An asparagine sits on a helix of the spore protease YyaC from a Syntrophomonadaceae bacterium, beside loops studded with prolines and acidic side chains. This patch is the site for a 75-residue minibinder. Every structure and binding outcome here is a prediction, with no measurement behind it.

Target: MILDIHYRNTAIGEKLLETLGQIKARESTPPLFICIGSDRHIIDCFGPLIGTMVREENPRILLYGHLEAPLHAKNISREIEIINFRHPENFIIAIDASVGSIEDIGNIKVRQGPIIPGKALAKKLPPVGDYAITGVLGSNQERNIMIGSNQGSLAAVYPMAQIIAGAICGLYQQGRD

Starting binder: NAEIVKEEIRKMKFLIKRYEKMAGRYRDMMDEAIKQGDSEDDYIDLLENYIKTLDFIAKLKEVLAVLEEIYKKLQ

The predicted pose of the binder on its target:
Amino acid sequence: MILDIHYRNTAIGEKLLETLGQIKARESTPPLFICIGSDRHIIDCFGPLIGTMVREENPRILLYGHLEAPLHAKNISREIEIINFRHPENFIIAIDASVGSIEDIGNIKVRQGPIIPGKALAKKLPPVGDYAITGVLGSNQERNIMIGSNQGSLAAVYPMAQIIAGAICGLYQQGRD
Amino acid sequence: NAEIVKEEIRKMKFLIKRYEKMAGRYRDMMDEAIKQGDSEDDYIDLLENYIKTLDFIAKLKEVLAVLEEIYKKLQ
């Protein structure tokens, strides 16, 4: 686990940007971002929302998966094959919503390795990513509570997406890349 | 010409590495499926993806070998 911090922690933006900078410095090729999700349910749109926010701020960032062209369970295997052929040199940062323990709800996590099957929303997800950024939006036992809670899944989803999108864009504002 | 072939060799090596990583991840998922007692159907799906990935890697390596022979002749 490279980063594991709640989105309400005031240092989250700085720590996430620092973490992405360390990953980029470790790799010899530029990142490619893959945002996983659909546009049909609030918790599933987390990845595509981030992708849209990033594209609106800096369309030159190499990214797939946004609200107008989401990467979801039905198309992701085919789309990943195309992406691999087009961008064989880039390392991949995968972005998705996840479930976790009740204590982890609201945490943003960064780890080395792909999106973990069974904690992602889609069971037949190919092992996407050299690194993964996940937002914990529900629990294994209480997933529907996050969607329908008084906190509102949108009330957590939107600021978490803004934080991640901001860190991604901030990565390209450092050092004149 | 030689520079075009050299570029294709470099890209092919990157692609092979990516699919080798993917094969290793499918193997890890198969091992996890055994530990978790997942259904036979789920395990078979992982095995099929693993085999398809290995077959694709073998084809990519054949293409790489051809490209390397072409480059050698252009030297």

The asparagine is the target's Asn84, and the binder lays its first helix across it, from the target's Pro88 and Glu89 to its Pro114, Pro117, Pro127 and Asp130. Each candidate carries substitutions in the binder and is compared with the reference, the best design so far.

Problem: Do R18Y and M22L affect binding?

Solution: They seem to: predicted binding weakens sharply. The binder's Arg18 hydrogen-bonds to the target's Asn84 and the backbone of His87, Pro88 and Asn90, while its Met22 only grazes the site. Tyrosine probably cannot reproduce that network, though the candidate has no reliable placement from which to read new contacts.

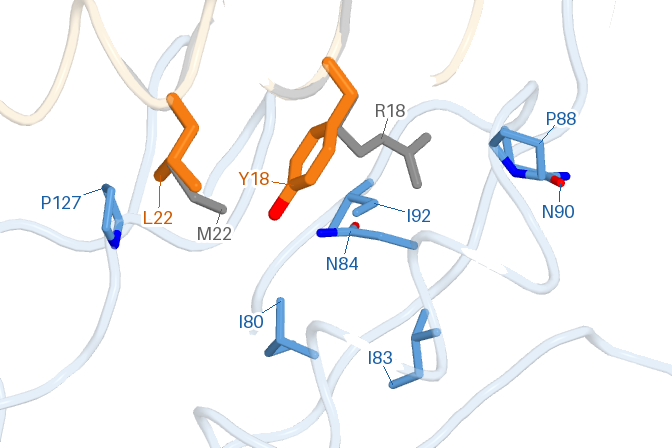
R18Y and M22L overlaid on the reference pose near Asn84, Pro88 and Pro127, with old side chains gray, new ones orange and target residues blue. Throughout, dashed lines are the polar contacts of just the one model drawn; some don't hold up in repeat predictions, and the text doesn't count them.

Problem: Do R18H and R25E compromise binding relative to the reference?

Solution: Yes, severely, in the prediction. Histidine has less reach than Arg18, and glutamate puts a negative charge where the binder's Arg25 pairs with the target's Asp130. Either could explain why no convincing complex emerges.

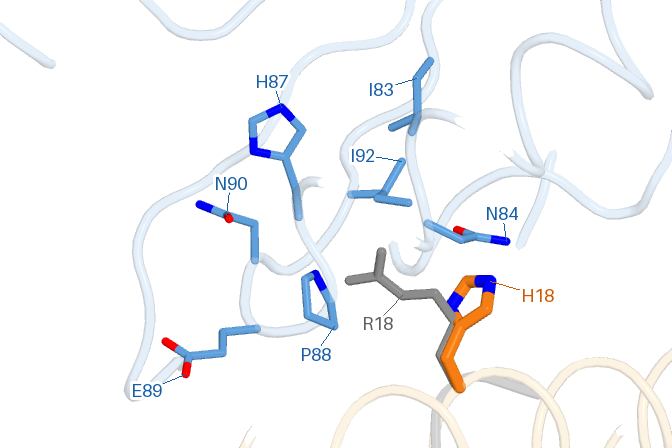
R18H on the reference pose, near the target's Asn84, His87 and Asn90.

Problem: Do L15Q and D45G impair binding?

Solution: Yes, modelled binding is greatly impaired. The binder's Leu15 rests against the target's Asn84, Phe85 and Pro88, a largely nonpolar spot that may suit glutamine poorly. Its Asp45 makes no lasting contact, but glycine could loosen the second helix.

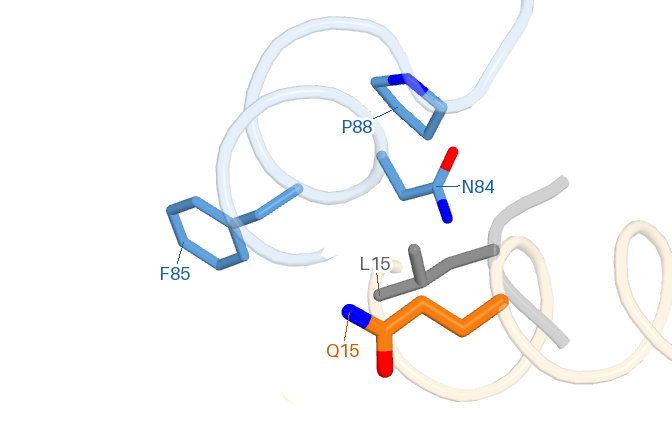
L15Q beside the target's Asn84, Phe85 and Pro88.

Problem: How do K11R and R18Q alter the interaction?

Solution: The computed interaction is much diminished. The binder's Lys11 merely brushes the target's Pro88 and Glu89, so suspicion falls on position 18. Glutamine can donate hydrogen bonds, but it is shorter than arginine and uncharged.

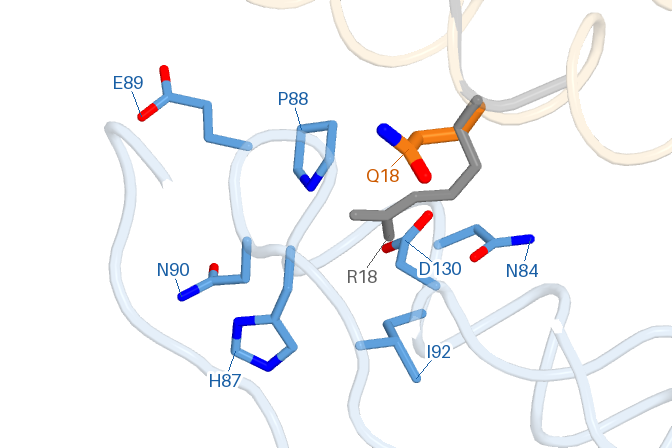
R18Q on the reference pose, near the target's Asn84, Pro88 and Asn90.

Problem: Might F14R and Y26I make this a weaker binder?

Solution: Yes, far weaker by prediction. The binder's Phe14 lies against the target's Pro88 and Glu89, and its Tyr26 against Pro127. Aromatic rings sit well on proline, and both rings go at once, so their effects cannot be separated.

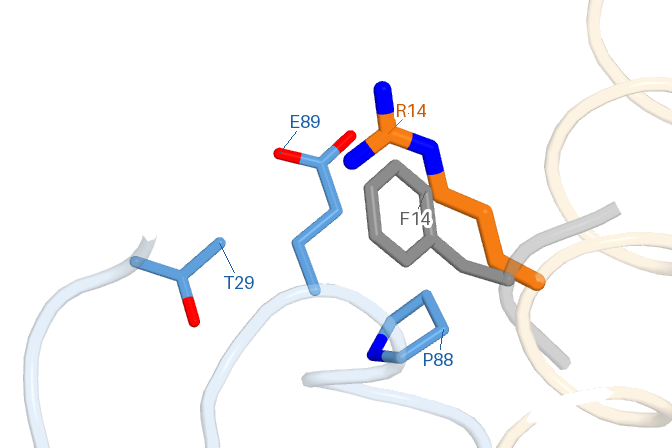
F14R beside the target's Pro88 and Glu89.

Problem: Do K11G and R25K affect binding?

Solution: Apparently so: predicted binding falls steeply. The binder's Arg25 touches the target's Pro114 and Pro127, hydrogen-bonds to the Gly129 backbone and pairs with Asp130. Lysine keeps the charge but lacks a flat face, which may matter against prolines. Glycine could also destabilize the binding helix.

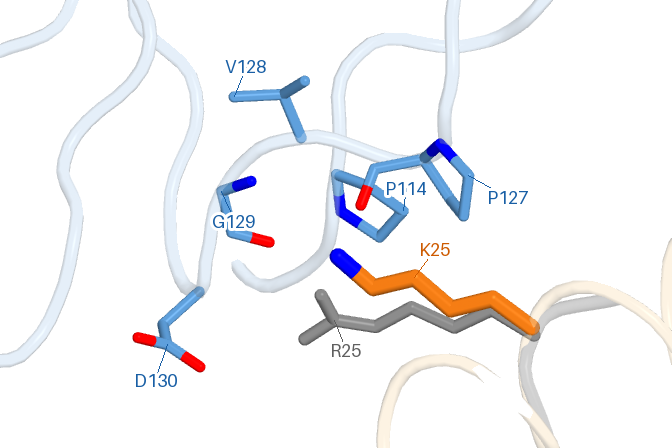
R25K on the reference pose, near the target's Pro114, Pro127 and Asp130.

Problem: Do Y19K and K21R compromise binding?

Solution: Yes, the modelled loss is large. The binder's Tyr19 both leans on and hydrogen-bonds to the target's Asn84, a double role that flexible lysine may not fill. Arginine could in principle keep Lys21's salt bridge to the target's Asp130, but the candidate's placement is too uncertain to tell.

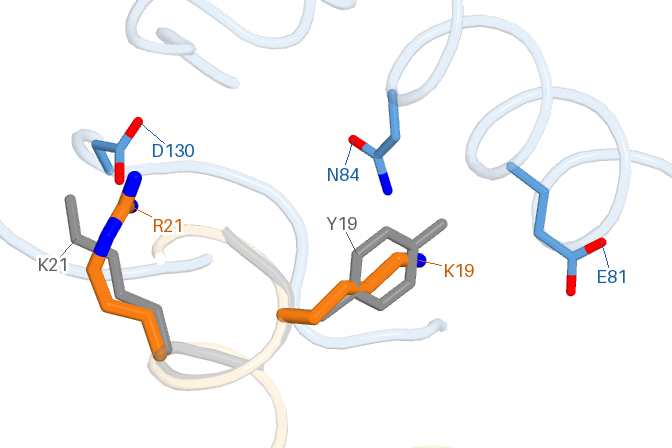
Y19K and K21R on the reference pose, near the target's Glu81, Asn84 and Asp130.

Problem: Do K11E and M22L impair binding?

Solution: Yes, predicted binding is badly impaired. Both original side chains only skim the target, so the contacts do not explain this. Repulsion between the new glutamate and the target's Glu89 is one possibility.

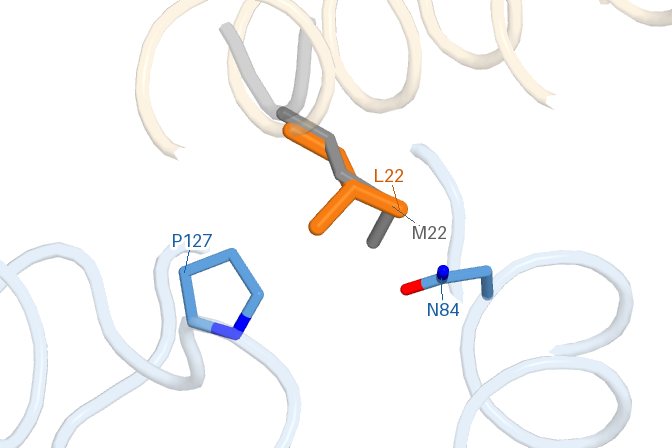
M22L on the reference pose, near the target's Asn84 and Pro127.

Problem: How do K11E and M29V alter the interaction?

Solution: It is greatly diminished in the model. The binder's Met29 reaches the target's Pro117 and Pro127, and valine is shorter and less suited to a helix. With K11E present again, however, valine cannot be singled out.

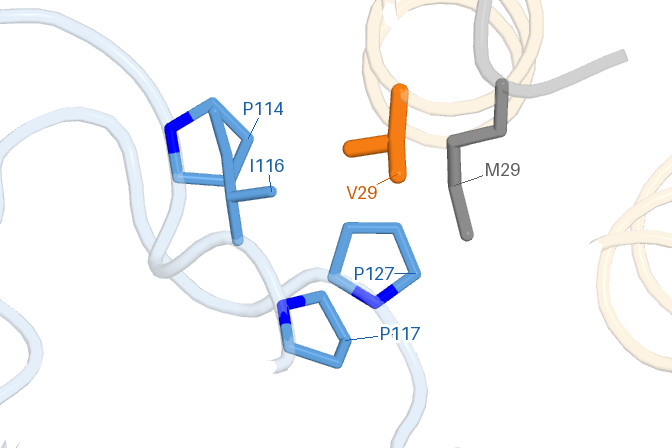
M29V beside the target's Ile116, Pro117 and Pro127.

Problem: Would R10N with M29V make a weaker binder?

Solution: Yes, a much weaker one is predicted. Asparagine cannot keep the salt bridge from the binder's Arg10 to the target's Glu89, and valine may again fall short of the prolines.

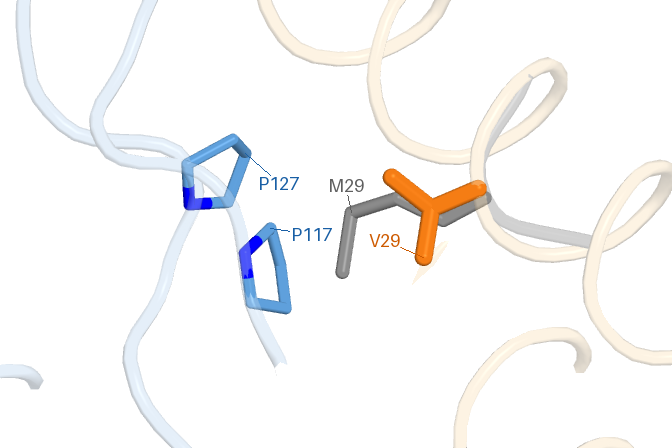
M29V on the reference pose, near the target's Pro117 and Pro127.

Problem: Do F14W and R25K affect binding?

Solution: They seem to: computed binding weakens drastically. Tryptophan may be too bulky beside the target's Pro88 and Glu89, while lysine again removes arginine's flat end from beside Pro114 and Pro127.

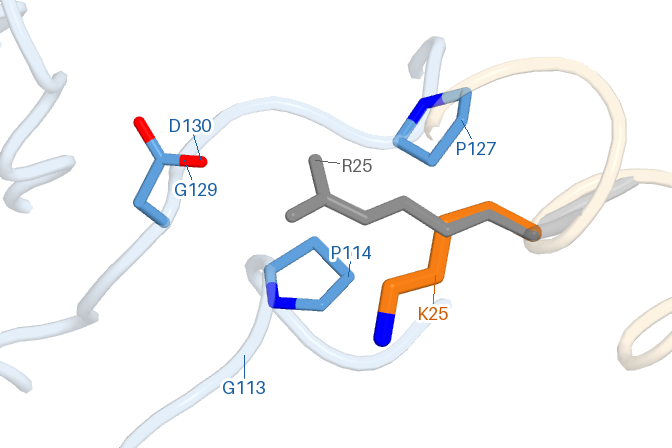
R25K on the reference pose, near the target's Pro114, Gly129 and Asp130.

Problem: Do R10K and F14R compromise binding relative to the reference?

Solution: Yes, heavily, according to the prediction. Both positions face the target's Glu89, so extra positive charge looks attractive on paper. Lysine may pair with it less well than Arg10 does, or arginine may fit poorly where Phe14 meets the target's Pro88.

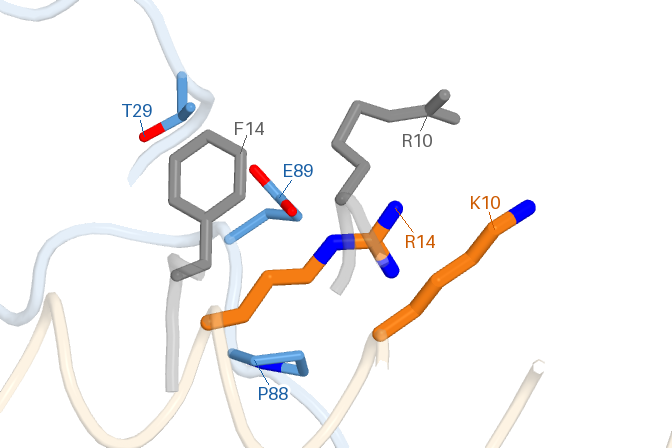
R10K and F14R beside the target's Pro88 and Glu89.

Problem: Do L15Y and Y26F impair binding?

Solution: Yes, expected binding drops a long way. Phenylalanine retains the ring that meets the target's Pro127, so the likelier cause is tyrosine crowding Leu15's place against the target's Phe85 and Pro88.

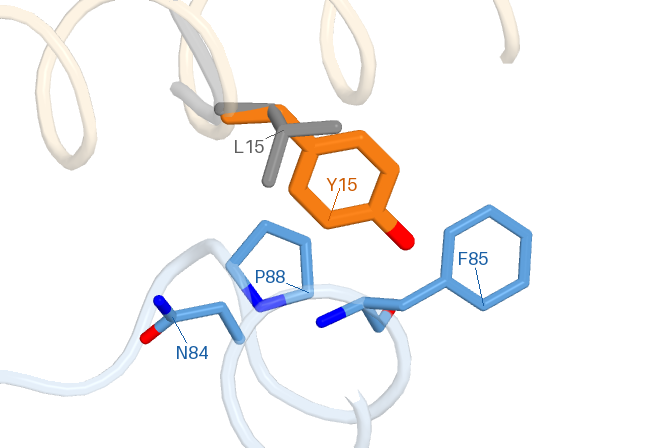
L15Y on the reference pose, near the target's Asn84, Phe85 and Pro88.

Problem: How do Y19Q and M29L alter the interaction?

Solution: The predicted interaction is sharply diminished. Glutamine gives up the ring lying on the target's Asn84, and branched leucine may not follow methionine's path to Pro117 and Pro127.

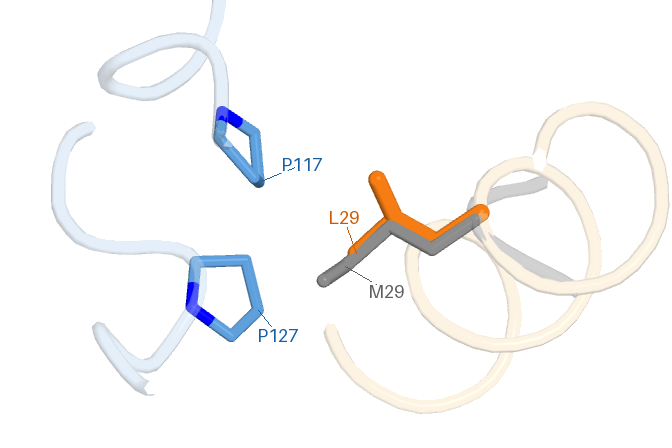
M29L on the reference pose, near the target's Pro117 and Pro127.

Problem: Might R18Q and D45K make this a weaker binder?

Solution: Yes, far weaker in the model. Glutamine again may not span the target's Asn84 and neighbouring backbone, though the charge reversal on the binder's second helix could contribute. The starting design remains the reference.

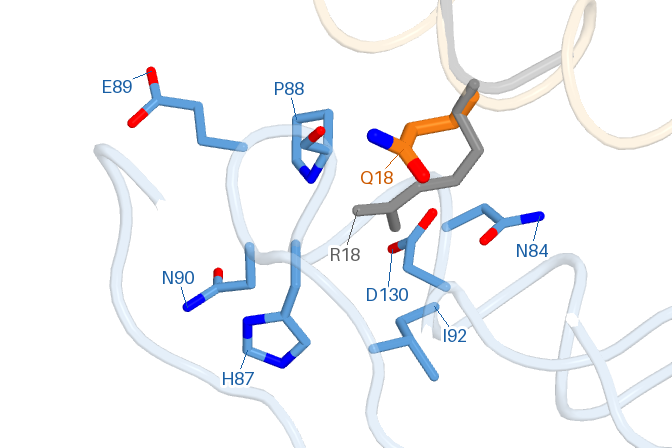
R18Q on the reference pose, near the target's Asn84, His87 and Ile92.

Problem: Do R18K and F56Y affect binding?

Solution: They seem to: predicted binding improves. The binder's Lys18 keeps the hydrogen bonds to the target's Asn84 and the His87 and Asn90 backbone, and still lies against Asn84 and Pro88. It gives up the Pro88 backbone bond and the Ile92 contact, while the binder's Lys11 settles onto Pro88.

Unlike tyrosine, histidine or glutamine, lysine offers a long chain with a positive tip, which plausibly suits backbone carbonyls. Binder position 56 makes no lasting contact before or after, but an indirect effect is possible. Both substitutions pass into the new reference.

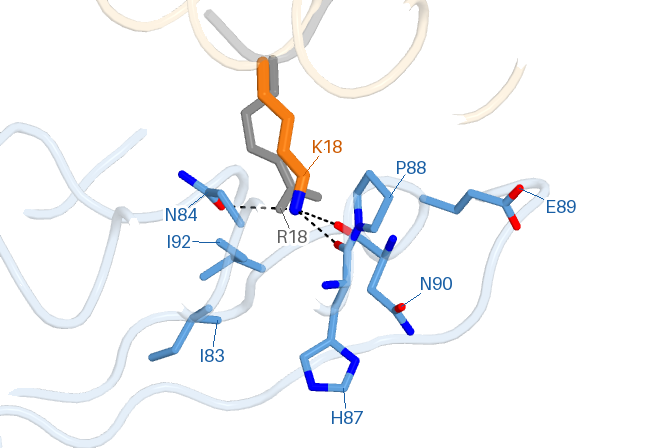
R18K beside the target's Asn84, His87, Pro88 and Asn90.

Problem: Do F14E and R25K compromise binding relative to this reference?

Solution: Yes, the predicted loss is large, and neither is kept. Glutamate brings a like charge toward the target's Glu89. Lysine may again be a poor stand-in for Arg25, which here also hydrogen-bonds to the target's Pro127 backbone.

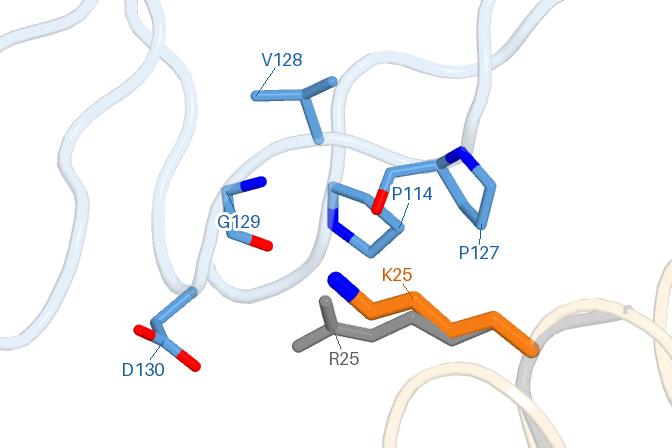
R25K on the reference pose, near the target's Pro127, Gly129 and Asp130.

Problem: Do F14A and R25Y impair binding?

Solution: No, they improve predicted binding, and both are kept. The binder's Ala14 still touches the target's Pro88 and Glu89, so that contact needs no ring. Its Tyr25 lies against the target's Pro114 and Pro127 without arginine's backbone hydrogen bonds or salt bridge. A flat face may therefore matter more than charge here, although neither substitution is tested alone.

Elsewhere, the binder's Arg10, Met29 and Asp38 gain packing against the target's Glu89, Ile116 and Lys119, respectively, and its Glu7 is no longer close to the like-charged Glu89. In exchange, Met29 leaves the target's Pro127, and Asp45 loses a salt bridge that it makes with the target's Lys124 in the previous reference.

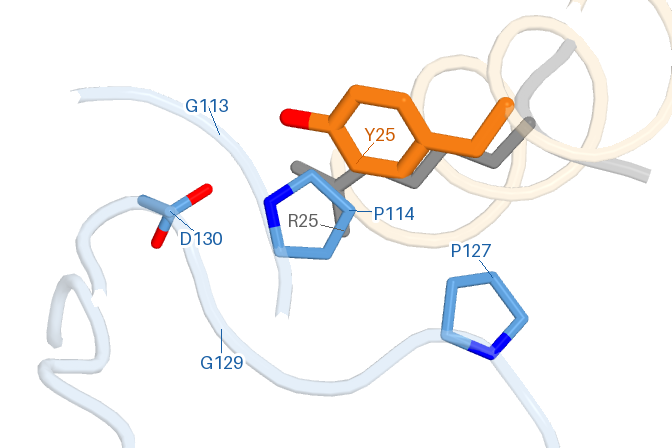
R25Y beside the target's Pro114, Pro127 and Asp130.

The best design overall carries F14A, R18K, R25Y and F56Y, and is predicted to bind far better than the start, with a well-defined modelled interface.

Final binder: NAEIVKEEIRKMKALIKKYEKMAGYYRDMMDEAIKQGDSEDDYIDLLENYIKTLDYIAKLKEVLAVLEEIYKKLQ

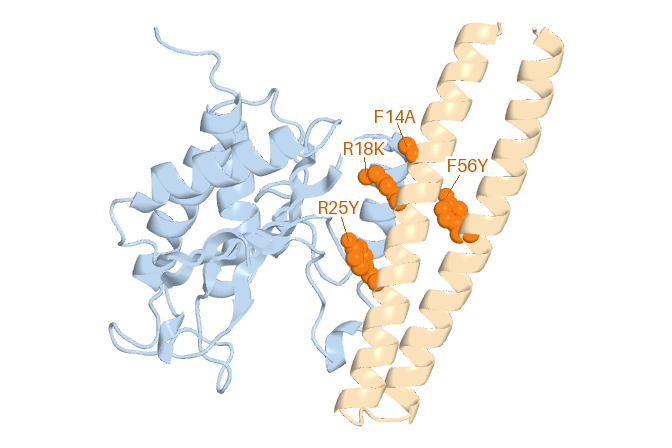
The final complex, with the target pale blue, the binder pale orange and the side chains from F14A, R18K, R25Y and F56Y as orange spheres.

The predictions favor a helix that surrounds the target's Asn84. That means a long, positive hydrogen-bond donor at binder position 18, a tyrosine at 19, and a leucine at 15 against the target's Phe85 and Pro88. Over the target's Pro114, Pro117 and Pro127, they favor flat side chains at 25 and 26 and flexible methionines at 22 and 29. Alanine suffices at 14, at least alongside Tyr25. Around this core, the binder's Arg10, Lys21, Asp38 and Asp45 form salt bridges with the target's Glu89, Asp130, Lys119 and Lys123, respectively.

What to avoid is less certain, because every substitution comes with a partner. The predictions disfavor candidates with shorter or aromatic residues at 18, lysine or glutamate at 25, charged residues or tryptophan at 14, polar or bulky ones at 15, glutamate at 11, and branched side chains at 29.